The target is an HPr domain-containing protein from Collinsella, and the sequence used may be a single domain of it. The binder is a 121-residue nanobody, numbered sequentially along its chain rather than by an antibody scheme.

Target sequence: MITISHVILSPQGLHARPIAQLCRCALDHASAIAVATRGNEADARDMVALMGLDARAGDELIITVEGPDEEPCAAAVRELCATAL

Starting nanobody: EVQLVESGGGTVQPGGSLRLSCEVSGTGFDIDVMGWDRQAPGKQRELVATILTDGYGFYADSVKGRFAISRDKDKNTVYLEMNNLKPEDTAVYYCDVHYEDWRTGEDIHSWGQGTQVTVSS

The site on the target combines the helical residues Ala16, Arg17, Ala20, Cys23, Arg24, Leu27, Met47, Val48 and Met51 with the loop residues Gln12, His15, Arg45 and Asp46, placing nonpolar surface beside positive charge. All structures and effects on binding below are a model's estimates, not measurements. Every replacement is in the nanobody, and the starting design serves as the first lead.

The first variant combines p.Tyr56Asp and p.Asp107Lys. Tyr56, in CDR2, rests on target Leu27, while Asp107, in CDR3, hydrogen-bonds to target His15 and forms a salt bridge with target Arg17. The variant is predicted to perform far worse than the starting design. No reliable binding mode emerges. A carboxylate beside leucine and a lysine beside arginine are both plausible liabilities.

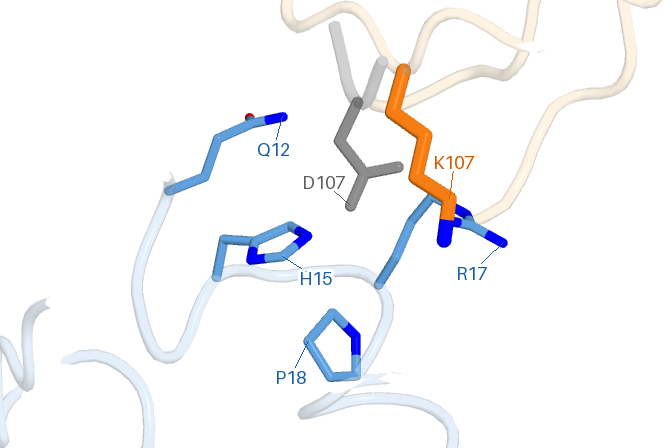
The p.Asp107Lys replacement overlaid on the earlier pose near target His15 and Arg17, with the old side chain gray, the new one orange and target residues blue. Each close-up shows one of several predicted models, with close polar atoms joined by dashes; the text goes by what most predictions agree on, which may be fewer bonds.

The replacement p.Asp32Met alters a CDR1 residue that lies against target Arg17 and pairs with its charge. In the model, it favors complex formation, and the variant becomes the current lead. Met32 keeps the packing without the salt bridge, and binder Leu52 gains contact with target Met47. With binder Glu100 and Asp107 already pairing with Arg17, another acid may offer less than a nonpolar chain does.

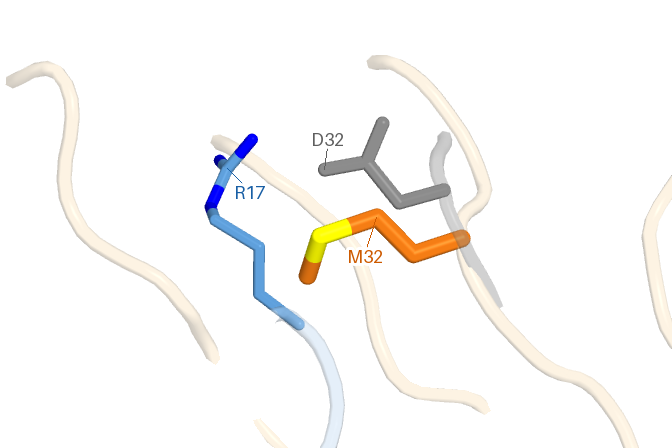
The p.Asp32Met replacement beside target Arg17.

In CDR2, p.Phe58Tyr adds a hydroxyl to a ring that sits against target Cys23, Arg45, Asp46 and Met47. With it, the binder is predicted to bind much less tightly. The model cannot place the nanobody with confidence, perhaps because the hydroxyl crowds this patch or is buried without a partner.

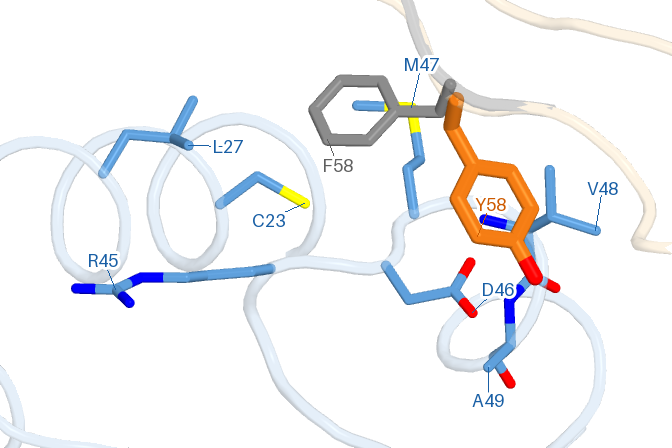
The p.Phe58Tyr replacement overlaid on the earlier pose near target Cys23, Asp46 and Met47.

The next variant pairs p.Leu52Tyr with p.Tyr59Glu, both in CDR2. Leu52 contacts target Ala20 and Met47, whereas Tyr59 only grazes target Asp46 and Val48. Predicted affinity declines sharply, and the pose is unresolved. Tyrosine may be too bulky against the helix, or glutamate may be repelled by Asp46.

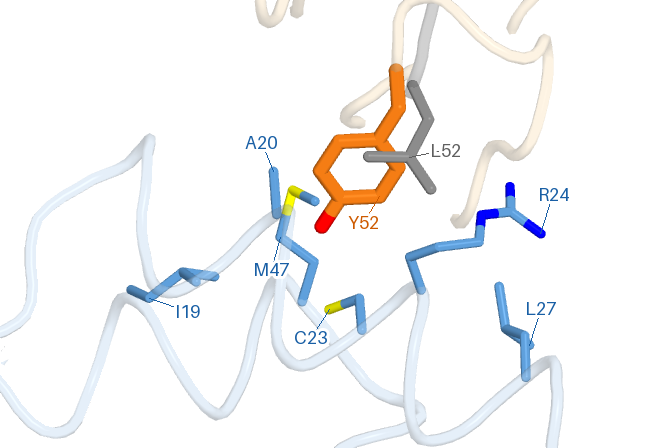
The p.Leu52Tyr replacement overlaid on the earlier pose near target Ala20 and Met47.

On its own, p.Tyr56Asn exchanges the ring on target Leu27 for a small amide. This variant performs far worse than the current lead in the prediction. It has no dependable pose, which suggests that aromatic cover over Leu27 helps hold the nanobody in place.

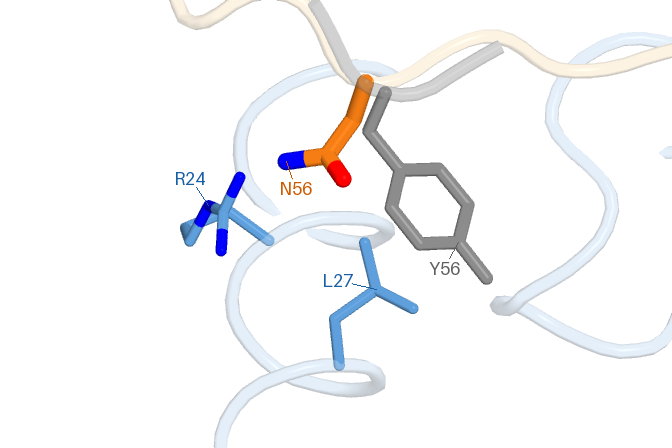
The p.Tyr56Asn replacement near target Arg24 and Leu27.

Together, p.Glu100Gln and p.Asp107Thr neutralize the CDR3 acids that pair with target Arg17, of which Asp107 also bonds to target His15. The pair is predicted to strongly disfavor complex formation. No convincing complex forms, probably because Arg17 is left without an acidic partner, although the individual contributions cannot be separated.

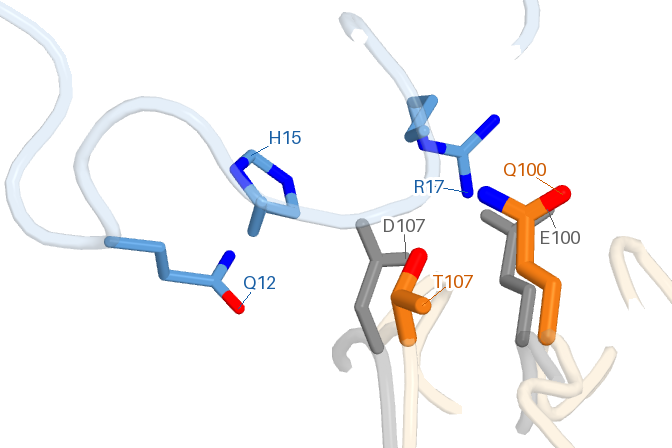
The p.Glu100Gln and p.Asp107Thr replacements overlaid on the earlier pose near target His15 and Arg17.

The replacements p.Met32Glu and p.Tyr56Arg put charges where the lead touches target Arg17 and Leu27, respectively. With both, the modelled binder appears to bind far less tightly, and its placement is uncertain. Arg56 gives up the ring and may be repelled by target Arg24, while Glu32 could undo the benefit of methionine.

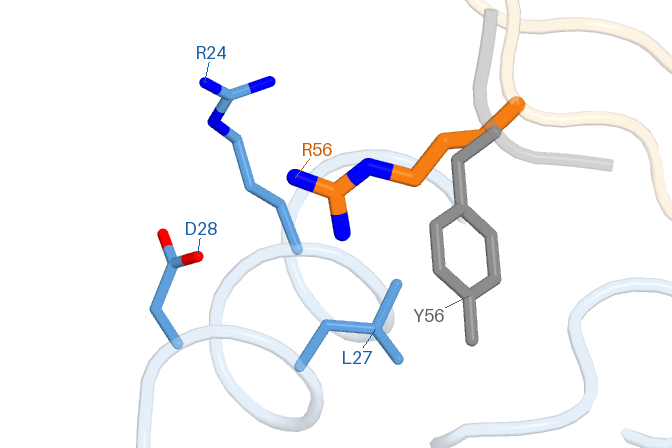
The p.Tyr56Arg replacement near target Arg24, Leu27 and Asp28.

With p.Asp107Tyr, an aromatic ring takes the place of the carboxylate that engages target His15 and Arg17. Computed affinity drops steeply, and no trustworthy pose remains. Tyrosine can donate and accept hydrogen bonds but cannot form a salt bridge, so the charge is the likely missing feature.

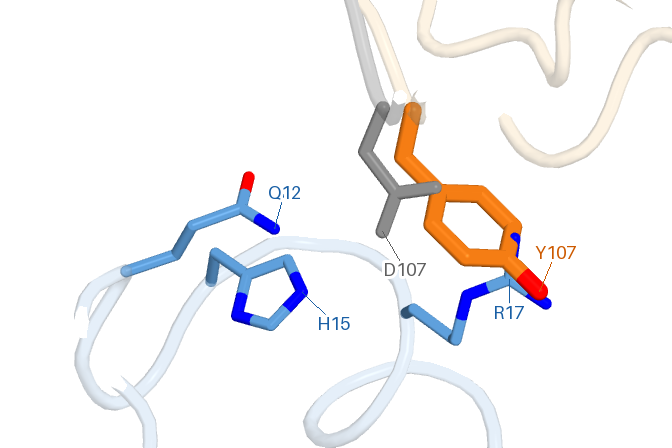
The p.Asp107Tyr replacement overlaid on the earlier pose near target His15 and Arg17.

The p.Phe58Ile variant substitutes a branched aliphatic chain for the ring against target Cys23, Arg45, Asp46 and Met47. Its predicted performance falls far below that of the current lead. The model settles on no clear arrangement, suggesting that hydrophobicity alone does not reproduce the fit of phenylalanine.

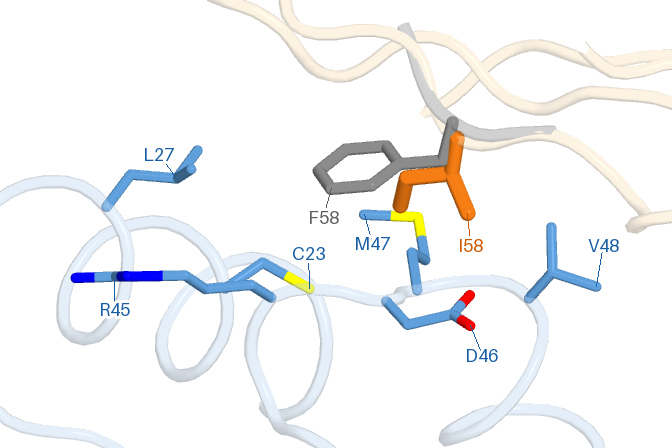
The p.Phe58Ile replacement overlaid on the earlier pose near target Cys23, Arg45 and Met47.

Another variant joins p.Tyr56Val and p.Asp107Ser, shrinking the residues that meet target Leu27 and the target's His15 and Arg17. The combination is expected to disfavor complex formation heavily, and it yields no reliable pose. Valine may not reach Leu27 and serine lacks a charge, so either could be responsible.

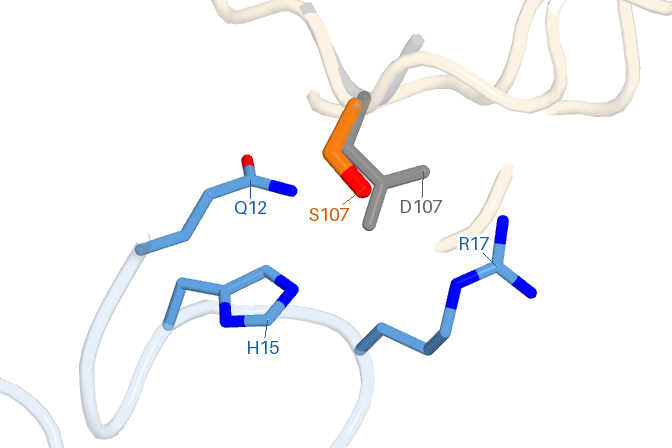
The p.Asp107Ser replacement overlaid on the earlier pose near target His15 and Arg17.

Next, p.Tyr59Trp enlarges a residue in marginal contact with target Asp46 and Val48, and p.Glu100Arg reverses a charge paired with target Arg17. The binder is predicted to bind much more weakly, with no well-defined orientation. Repulsion between arginines is the simplest explanation, though the tryptophan may contribute.

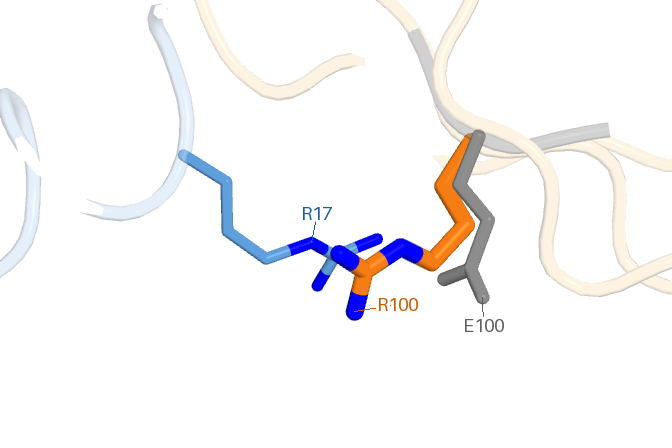
The p.Glu100Arg replacement overlaid on the earlier pose beside target Arg17.

In CDR1, p.Val33Trp greatly enlarges a side chain that rests on target Met47. Modelled affinity declines markedly. The complex is no longer predicted with confidence, possibly because the indole needs more room than this position offers.

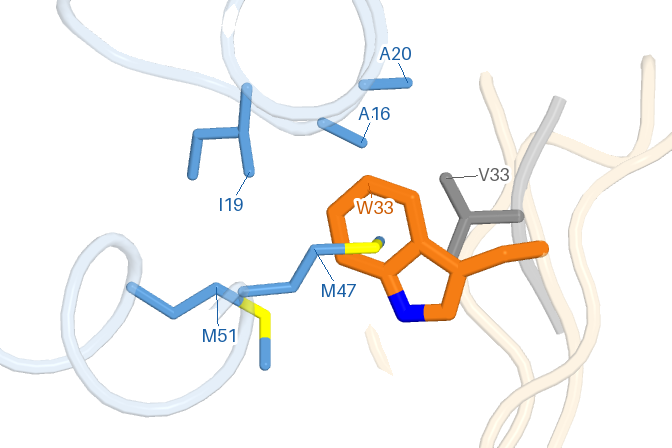
The p.Val33Trp replacement near target Ala16, Ala20 and Met47.

The replacements p.Leu52Met and p.Tyr59Arg change the residue lying on target Ala20 and Met47 and the one brushing target Asp46 and Val48. Against the target, this variant is computed to perform far worse than the current lead. No firm pose is found. Methionine is a conservative substitute and arginine could complement Asp46, so the known contacts do not explain the loss.

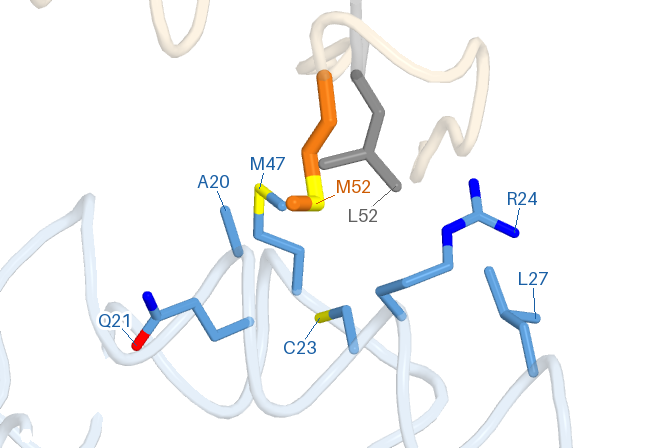
The p.Leu52Met replacement overlaid on the earlier pose near target Ala20, Cys23 and Met47.

In CDR2, p.Asp54Gln neutralizes an acid that forms a salt bridge with target Arg24. The model indicates that it disfavors complex formation. Gln54 makes only glancing contact with Arg24, so the salt bridge appears to be lost with nothing gained in exchange.

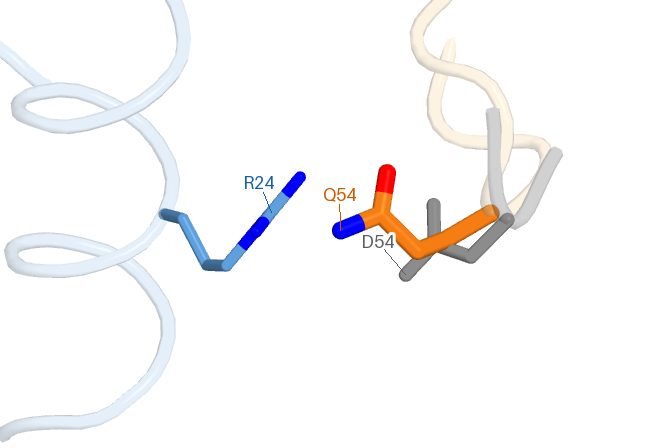
The p.Asp54Gln replacement beside target Arg24.

A further variant combines p.Thr50Pro, at a CDR2 residue touching target Met47, with p.Asp54Ser, at the partner of target Arg24. With these, the binder is predicted to bind far more tightly, and both are carried forward in the current lead. Pro50 lies against target Val48 as well as Met47, while Ser54 makes no persistent contact. Broader nonpolar packing and a stiffer backbone may outweigh the lost salt bridge, but neither replacement is tested alone.

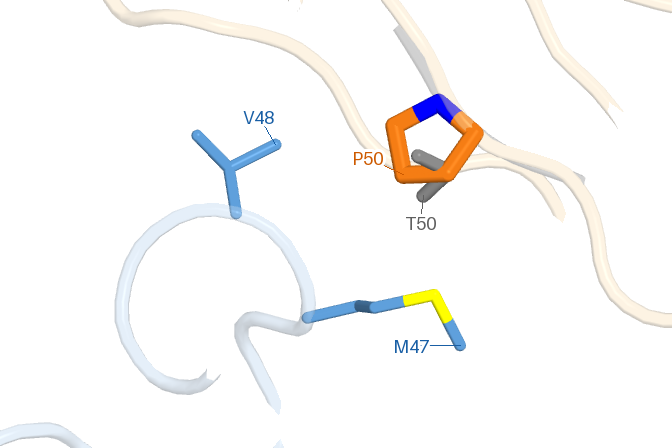
The p.Thr50Pro replacement near target Met47 and Val48.

In this background, p.Phe58His puts a smaller, polar ring against target Cys23, Arg45, Asp46 and Met47. Predicted affinity declines greatly. His58 hydrogen-bonds to Asp46 and touches it, but loses the other contacts, and binder Leu52 and Tyr56 now meet Cys23. The new bond apparently does not make up for losing contact with Met47 and its neighbors.

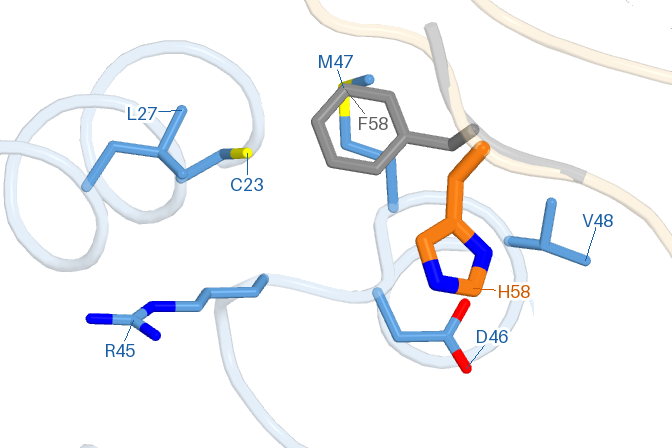
The p.Phe58His replacement near target Cys23, Asp46 and Met47.

The pair p.Met32Trp and p.Phe58Thr enlarges the residue on target Arg17 and removes the ring from the patch around target Cys23 and Met47. The variant is predicted to perform on par with the current lead, which is retained. Trp32 contacts target Arg17 and Gln21, and Thr58 hydrogen-bonds to the backbone of Met47. Binder Leu52 and Tyr56 reach Cys23, Tyr56 bonds to the backbone of target Arg45, and binder Val33 loses Met47. These gains together may offset the missing ring.

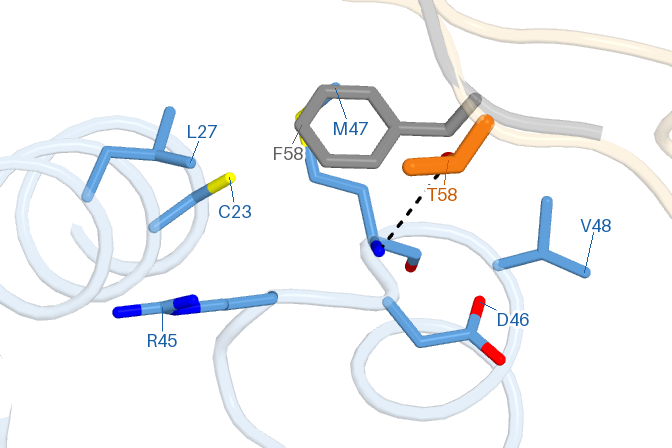
The p.Phe58Thr replacement near target Cys23, Arg45 and Met47.

In CDR1, p.Met32Asp restores the original acid where methionine lies on target Arg17, and p.Val33Leu lengthens the residue on target Met47. The prediction is that they strongly disfavor complex formation. Asp32 regains its salt bridge and Leu33 reaches target Ala16 and Ala20 as well as Met47, but binder Phe58 loses target Arg45. Despite the added contacts, the result agrees with the earlier preference for methionine at 32 and with limited room at 33.

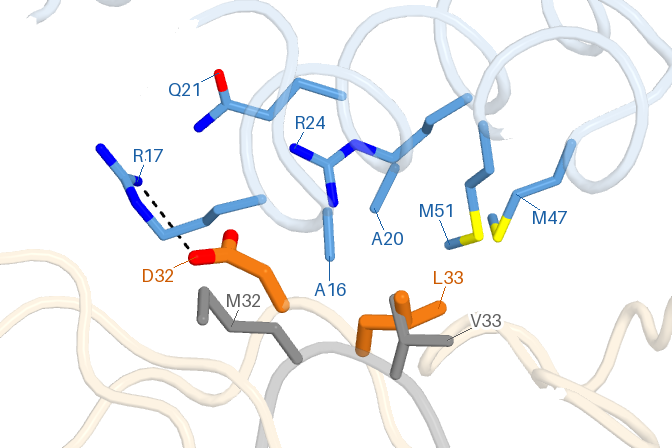
The p.Met32Asp and p.Val33Leu replacements near target Ala16, Arg17, Ala20 and Met47.

The replacement p.Asp107Leu puts a nonpolar side chain of similar size in place of the acid bonded to target His15 and Arg17. The modelled binder appears to bind much less tightly. Leu107 still touches His15 but forms neither the hydrogen bond nor the salt bridge, again implicating the carboxylate.

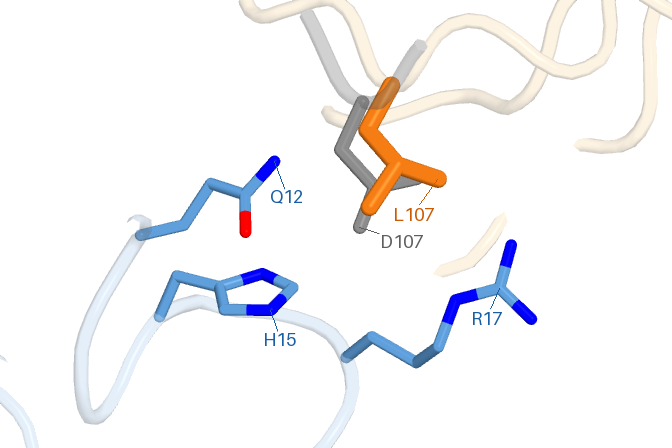
The p.Asp107Leu replacement near target Gln12, His15 and Arg17.

The best design overall carries p.Asp32Met, p.Thr50Pro and p.Asp54Ser. It is predicted to bind far better than the starting nanobody, and its modelled interface is of moderate confidence.

Final nanobody: EVQLVESGGGTVQPGGSLRLSCEVSGTGFDIMVMGWDRQAPGKQRELVAPILTSGYGFYADSVKGRFAISRDKDKNTVYLEMNNLKPEDTAVYYCDVHYEDWRTGEDIHSWGQGTQVTVSS

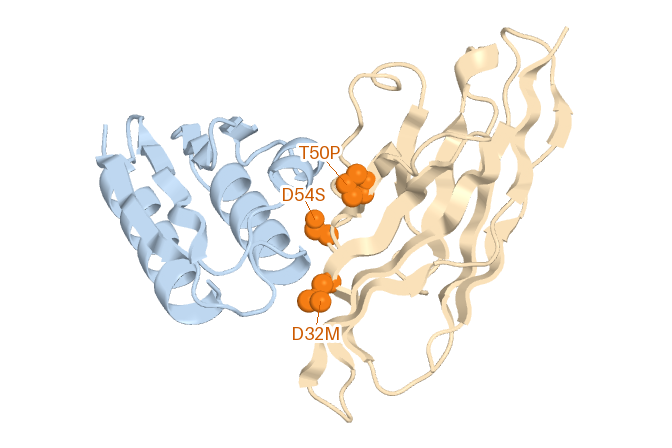
The final complex, with the target pale blue, the binder pale orange and side chains that differ from the start shown as orange spheres.

Against this target, the predictions favor a binder that joins an acidic CDR3 to a closely fitted nonpolar surface. Binder Asp107 and Glu100 pair with target Arg17, and Asp107 also bonds to target His15. Every variant lacking either acid fares much worse, though only position 107 is tested alone. At binder position 32, methionine is preferred to another acid.

The nonpolar surface centers on target Met47, which is covered by binder Val33, Pro50, Leu52 and Phe58. Binder Tyr56 supplies a ring over target Leu27, while two untested binder residues complete the interface: framework Leu47 on target Val48 and Met51, and His98 on target Ala16. Phenylalanine is the best-supported choice at 58, with threonine matching it only alongside Trp32. The salt bridge to target Arg24 appears dispensable when Ser54 accompanies Pro50.

The predictions argue against neutral or positive residues at binder positions 100 and 107, larger side chains at 33, loss of the ring at 56, and tyrosine, isoleucine or histidine at 58. Replacements at 52 and 59 also fare poorly, but only in combinations that leave their own effects unresolved.